Nanobody substitutions at the surface of a Rhodospirillales stress responsive protein

The starting design is a nanobody that rests mainly through its CDR3 loop on a helical face and an adjoining strand of a stress responsive protein from Rhodospirillales. All structures and binding effects here are computed, not measured, and may be mistaken.

Target sequence: MSVFYHVVMMKYRDGADAAFHEKVQEYCQAIQEACAGVLSYDYATNKATRSQGFDYAILARFESEDHHDAYQIDPNHVAMKTFMATQIEKMVVLDCTAS

Starting nanobody: QVQLVESGGGLVQAGGSLRLSCAVSGRTAYVGMFGWFRQAPGKEREFVAGIRRREDPPYVADSAKGRFTISRDNAKNSVYLQMDSLKPEDTALYYCAADHGDSVLIMLRSPFYEYWGQGTQVTVSS

Predicted complex (target, then binder):
């Protein structure tokens, strides 16, 4: 049994205000409720000073890579991606199985 | 679960033409859009052209308008980039990309594409 990790780090434009972050959190909740095999799906702030401006992250764990594949096409995930695009300056993705 | 393989790159004289092909396989039914991006040494990937699965006009970057045309052939599961009137500035590694979304807001931006090919080199000599 290997947990599949999906980590997305975001550097936001100046327009990412409290209302924007609240909406992202709402999408994260909807994903947890709708997608099978989501062990956790957290929206977090980066407390490191060495963040290089990547101050927010999505930290997700799936039961398997297949569950992550199914999540990719979920309407809540696709809608969240479109919504977040208005404020994302840069984004980095880590997808892996940890040993 | 979508694989993309580019071909058709090469060396060409300024003013010449090339046609890039992108063979698409895997779970293609869920792809909402395709894009061509390019990356010159020391630069970030930049959008060149994009096309959505739904019926609407393709999108072409200002630097390529009138010179490049994106099209697709659903029967062959392929996406094409016809490049005409090539300039030395077009020299780059060209990538085909695909994603499940189809919003114009994400089409122009490389970080939002889930699937990528390995790239095909285009070199335009003067």
């Amino acid at each position: 049994m290997s947990v599949f990790y999906h980590v997305v780090m975001m550097k936001y434009r100046d327009g990412a205000d409290a209302a924007f972050h609240e909406k992202v959190q709402e999408y994260c909740q909807a994903i947890q409720e709708a997608c099978a095999g989501v062990l956790s799906y957290d929206y977090a702030t980066n407390k490191a000073t060495r963040s290089q401006g990547f101050d927010y992250a999505i930290l997700a764990r799936f039961e398997s890579e297949d569950h992550h594949d199914a999540y990719q096409i979920d309407p809540n995930h696709v809608a969240m991606k479109t919504f977040m695009a208005t404020q994302i300056e840069k984004m980095v993705v880590l997808d892996c199985t940890a040993s | 679960q979508v694989q993309l393989v580019e071909s058709g790159g090469g060396l060409v004289q300024a003013g010449g033409s090339l046609r890039l092909s992108c063979a698409v396989s895997g779970r293609t039914a869920y792809v909402g859009m395709f894009g061509w991006f390019r990356q010159a040494p020391g630069k970030e990937r930049e959008f060149v052209a994009g096309i959505r699965r739904r019926e609407d006009p393709p999108y072409v970057a200002d630097s390529a308008k009138g010179r490049f045309t994106i099209s697709r052939d659903n029967a062959k599961n392929s996406v094409y980039l016809q490049m005409d009137s090539l300039k030395p500035e077009d020299t780059a590694l060209y990538y085909c990309a695909a994603d499940h979304g189809d919003s114009v807001l994400i089409m122009l931006r490389s970080p939002f594409y889930e699937y990528w090919g390995q790239g095909t080199q285009v070199t335009v000599s003067s």

Numbering is sequential along each chain, without an antibody scheme. In CDR3, F112 lies against target K81, A85, I88 and M91, D99 forms a salt bridge with target K81, and H100 and S103 touch the helices. Substituted residues always belong to the binder, and their contact partners to the target.

The first mutant is L105→M + Y115→S. L105 grazes target T82, A85 and T86, while Y115 has no stable contact. The mutant underperforms the starting design in silico and is dropped. Its pose is too uncertain to show why.

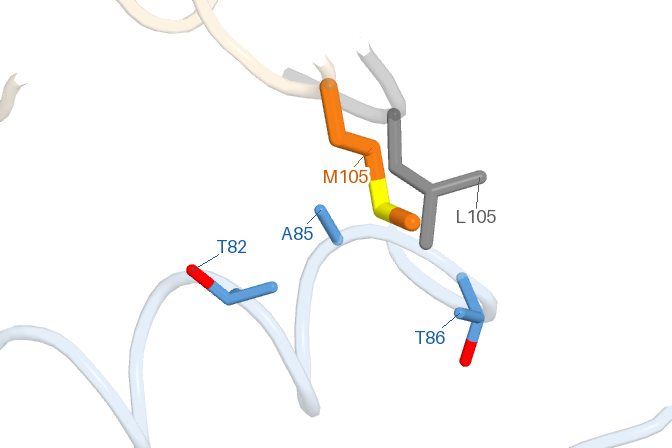
L105→M beside target T82, A85 and T86, with the old side chain gray, the new one orange and target residues blue. Dashes in these pictures mark polar contacts in a single prediction; some don't hold up in repeat predictions, and the text doesn't count them.

L105→F + F112→V alters the same lightly touching leucine and the ring that meets target K81, A85, I88 and M91. This pair also underperforms. Neither new side chain can be placed reliably, though valine may be too short to cover that patch.

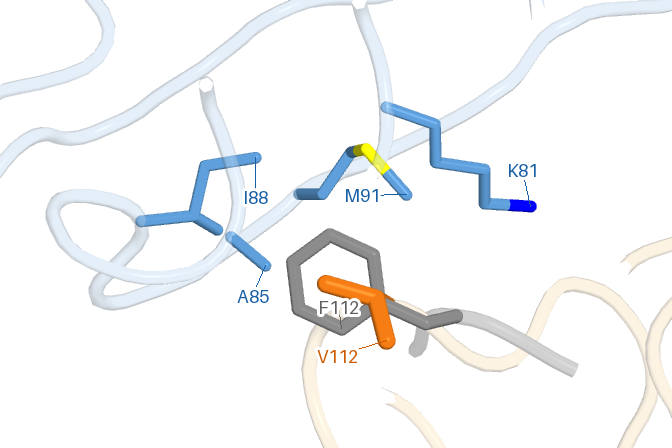
F112→V with target K81, A85, I88 and M91.

Next comes Y30→N + I106→V + P111→V + F112→L. Alongside the F112 contacts, Y30 rests on target I73, I106 skims K81, T82 and A85, and P111 just reaches M91. The mutant outperforms the start in silico and becomes the best design so far. N30 keeps I73, V106 settles against K81, and V111 covers I88, K90 and M91. L112 retains A85 and I88 and makes a backbone hydrogen bond to K81, while binder R27 gains a salt bridge with D69. Broader nonpolar packing at 111 plausibly helps, but no substitution is isolated.

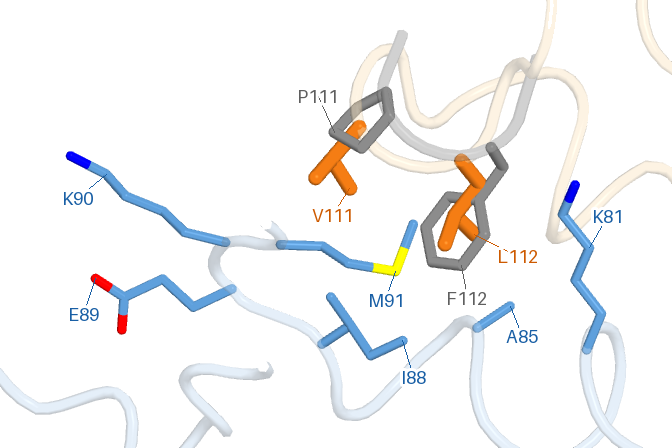
F112→L and P111→V among target K81, A85, I88, K90 and M91.

H100→V + G101→I replaces a histidine that hydrogen-bonds to target Q72 and touches I73, and a glycine that brushes V78. It underperforms the best design so far. I101 reaches K81, but V100 makes only glancing contacts, and binder S103 and V106 lose their packing. These losses probably outweigh the gain.

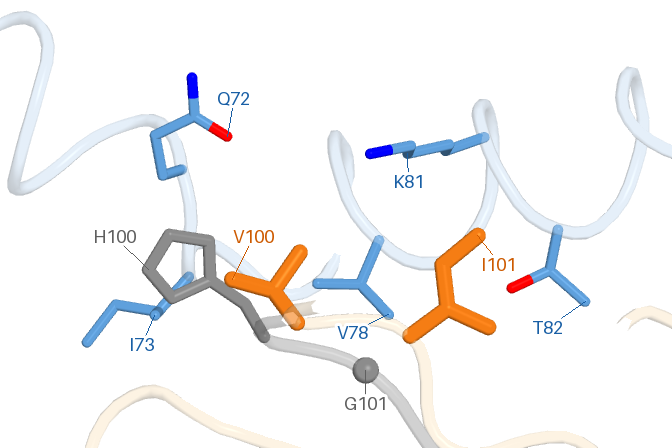
H100→V and G101→I near target Q72, I73, V78 and K81.

In S103→L + V106→L, the original residues sit against target T82 and K81, respectively. The mutant underperforms by a wide margin. No reliable pose emerges, so crowding by the larger side chains is only a possibility.

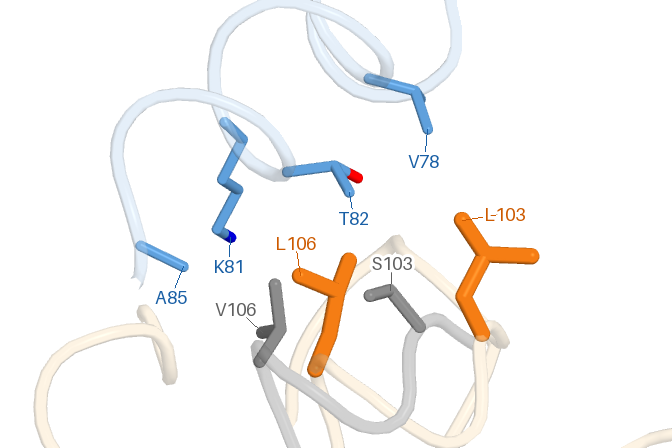
V106→L and S103→L facing target V78, K81, T82 and A85.

N30→D + V111→A changes the residue on target I73 and the one spanning I88, K90 and M91. In silico, it underperforms. D30 still meets I73, but A111 scarcely reaches M91. Binder Q1 gains a hydrogen bond to E65, while R27 loses its bridge to D69. Alanine likely leaves the strand uncovered, and aspartate may be unwelcome near an acidic helix.

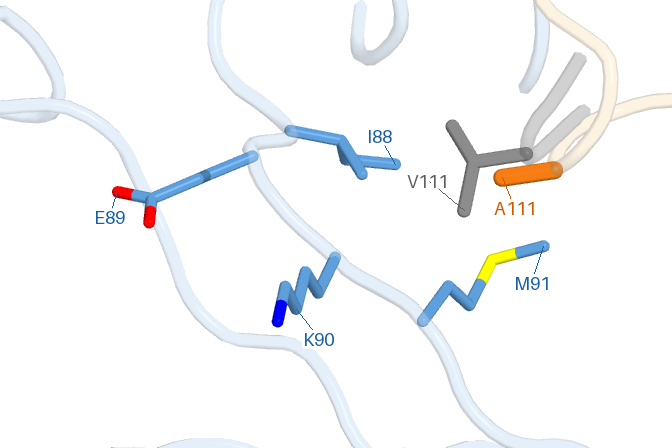
V111→A beside target I88, E89, K90 and M91.

G101→V + R109→K replaces the glycine near target V78 and an arginine that hydrogen-bonds to the backbone of A85 and I88, close to the like-charged target R13. The pair outperforms the best design so far and is kept. V101 lies against V78 and K81, and binder L105 and L112 gain packing on T82 and K81, although H100 leaves I73. K109, still near R13, trades the hydrogen bonds for contact with A85. Filling the space beside the helix may explain the improvement.

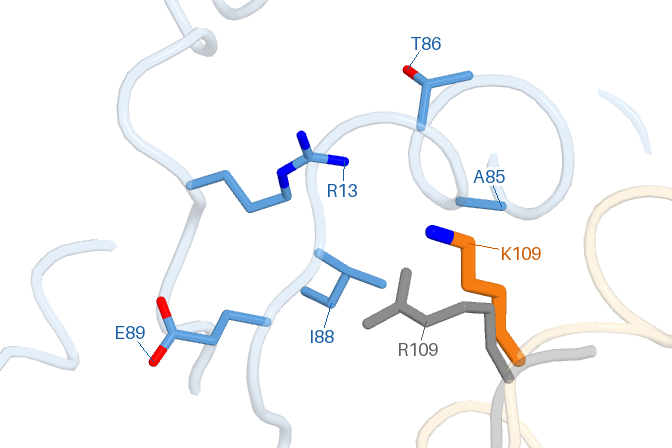
R109→K with target R13, A85 and I88.

D99→N + E114→D alters two acids: D99 pairs with target K81, and E114 hydrogen-bonds to Q72 near the like-charged D95. This mutant underperforms in silico. N99 now hydrogen-bonds to K81, D114 takes over the salt bridge, and CDR1 gains contacts with E65 and D69. These contacts do not explain the decline.

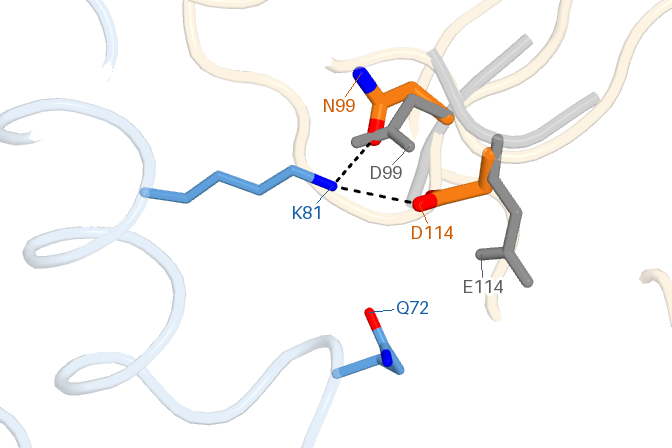
E114→D and D99→N around target Q72 and K81.

G32→A + H100→Y combines a glycine lacking any steady contact with the histidine on target Q72. The result underperforms the best design so far. Y100 spreads over Q72, I73 and H77, but binder L105, V111 and L112 each lose some packing. A32 stays clear of the target, so one or both substitutions may displace CDR3.

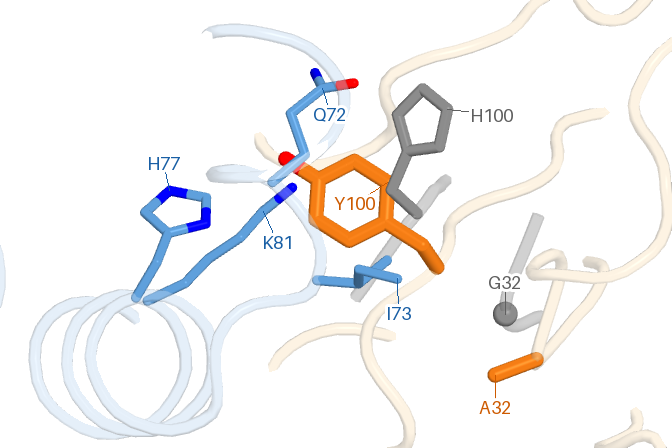
H100→Y and G32→A with target Q72, I73, H77 and K81.

In L105→P + E114→D, the leucine rests on target T82 and the glutamate bonds to Q72 near D95. The mutant outperforms in silico, and both substitutions carry forward. P105 keeps T82, and D114 forms a salt bridge with K81, though binder L112 loses its packing there. Exchanging repulsion for attraction could help, as could stiffening the loop with proline.

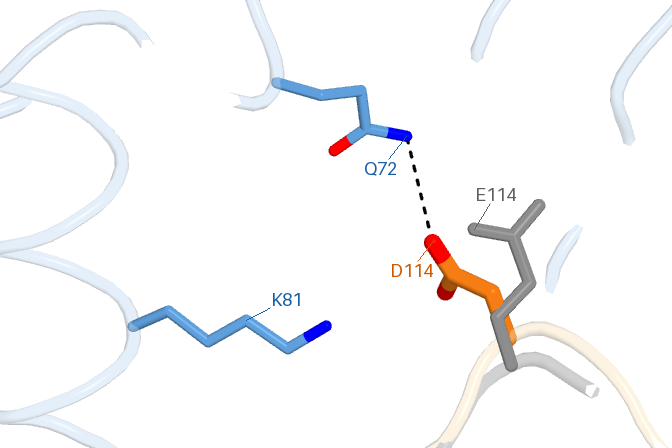
E114→D beside target Q72 and K81.

V106→K + K109→D changes the valine on target K81 and the lysine near target R13. It underperforms badly. K106 finds no stable partner, D109 only grazes A85, and binder S103 and P105 come away from T82. A positive charge next to K81 probably disturbs the loop, outweighing any relief near R13.

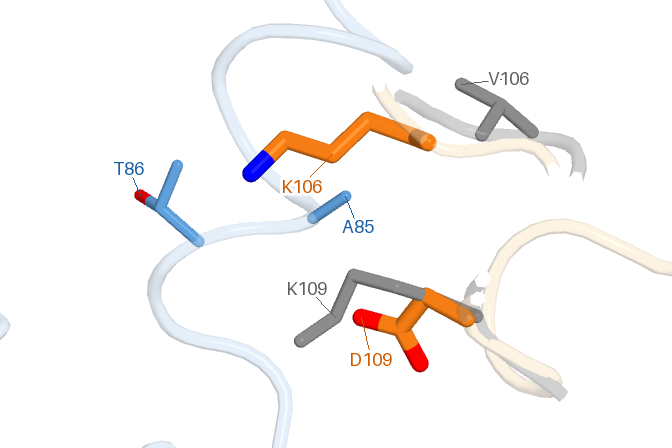
V106→K and K109→D near target A85 and T86, with the old binder laid onto the new pose.

D56→G + Y113→W involves CDR2 and CDR3 residues with no lasting target contact. The pair outperforms the best design so far and replaces it. Neither new residue engages the target, and the only gain is a backbone hydrogen bond from binder Q1 to E65. The contacts leave the cause unclear.

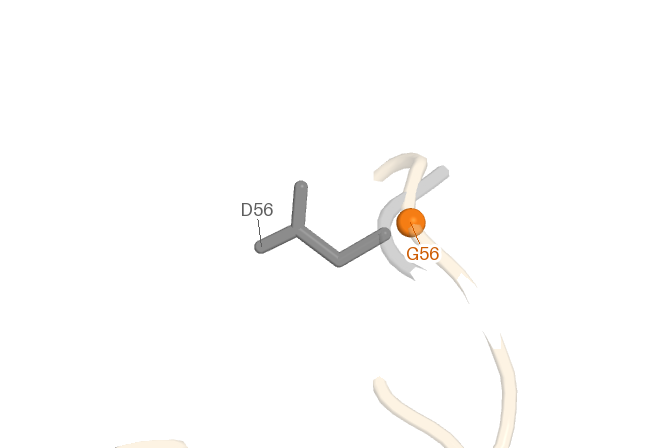
D56→G, with no target residue close enough to draw.

Of the residues changed in G32→A + M33→A + E55→D + H100→Y, only H100 steadily touches the target, at Q72. This mutant strongly underperforms in silico. Y100 meets Q72 and H77 and hydrogen-bonds to K81, but binder V111 loses I88 and K90, and Q1 loses E65. The other substitutions remain out of contact and may alter how the loops are supported.

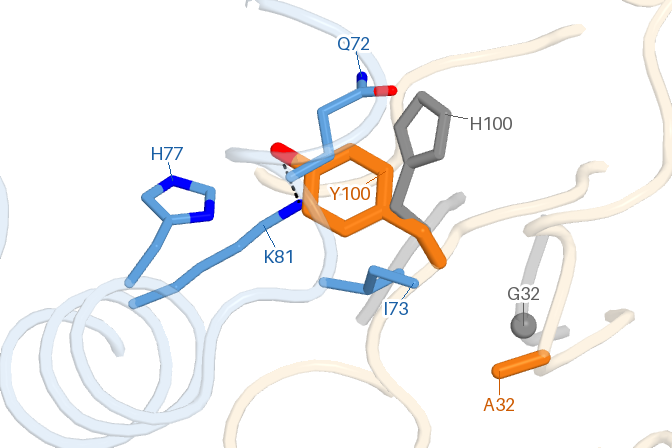
H100→Y and G32→A near target Q72, I73, H77 and K81.

D99→N + H100→Y replaces a salt-bridge partner of target K81 and the histidine on Q72. It outperforms in silico and is retained. N99 hydrogen-bonds to K81, which still pairs with binder D114, and Y100 lies against H68 and Q72. Both earlier Y100 mutants carried G32→A, which may have been the liability. N99 also appeared in an underperforming mutant, so context seems to matter.

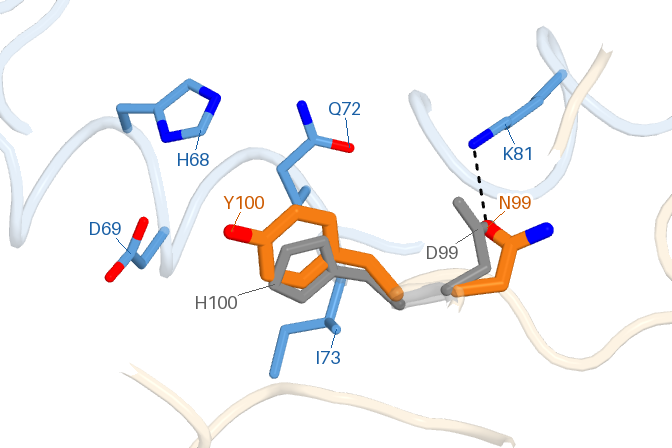
H100→Y and D99→N with target H68, Q72 and K81.

R27→S + V101→I + P105→G + V106→I removes an arginine that bridges to target E65, D66 and D69, and changes three residues covering V78, K81 and T82. The mutant underperforms the best design so far by a large margin. Both isoleucines keep the valines' contacts, but S27 disengages and G105 merely brushes A85. Binder N99 and S103 lose their hydrogen bonds. Lost charge pairing and a looser loop are likely causes.

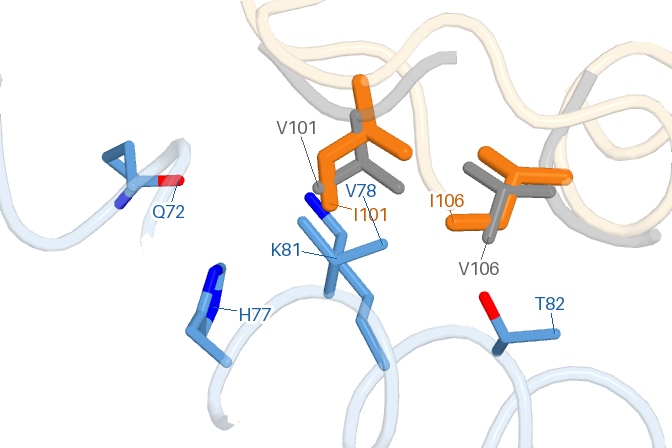
V101→I and V106→I against target V78, K81 and T82.

In N30→Y + S103→W, the asparagine touches target I73 and hydrogen-bonds to the D69 backbone, while the serine hydrogen-bonds to T82. The pair underperforms heavily in silico. Y30 covers D69, A70 and I73, but W103 has no stable contact, and binder Y100, V101 and P105 each lose packing. As with leucine earlier, position 103 may lack room for bulk.

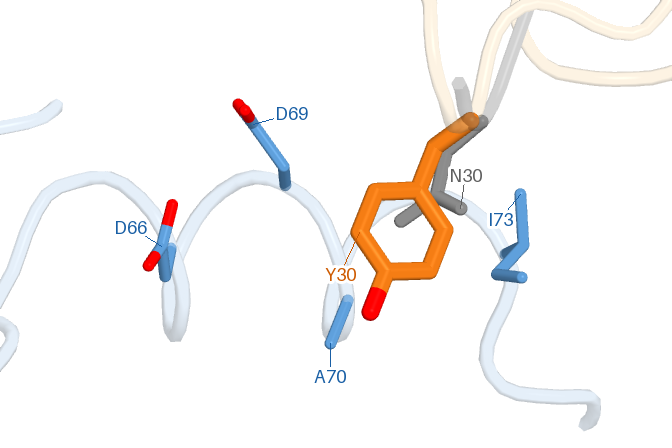
N30→Y beside target D66, D69, A70 and I73.

The best design overall is the one completed by D99→N + H100→Y. It far outperforms the start in silico, with a confidently predicted interface, and carries Y30→N + D56→G + D99→N + H100→Y + G101→V + L105→P + I106→V + R109→K + P111→V + F112→L + Y113→W + E114→D.

Final nanobody: QVQLVESGGGLVQAGGSLRLSCAVSGRTANVGMFGWFRQAPGKEREFVAGIRRREGPPYVADSAKGRFTISRDNAKNSVYLQMDSLKPEDTALYYCAANYVDSVPVMLKSVLWDYWGQGTQVTVSS

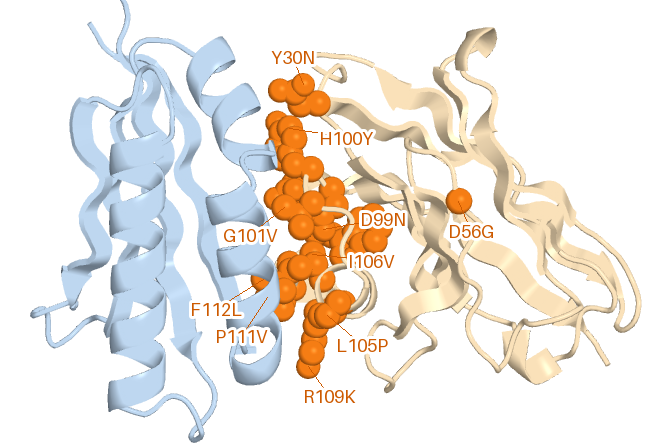
The final complex, with the target pale blue, the binder pale orange and side chains that differ from the start as orange spheres.

The predictions favor a binder that surrounds target K81, with a hydrogen-bonding residue at 99, a short acid at 114, and compact nonpolar side chains at 101 and 106. They also favor V111 and L112 over the patch around target I88 and M91, a small polar residue at 103 and proline at 105 against T82, and a ring at 100 on Q72. In CDR1, R27 complements the target's acidic E65, D66 and D69, while N30 rests on I73. Because every mutant combines substitutions, these preferences are inferences. The predictions argue against bulk at 103, positive charge at 106, alanine at 32, shrinking V111 or L112, and removing the arginine at 27.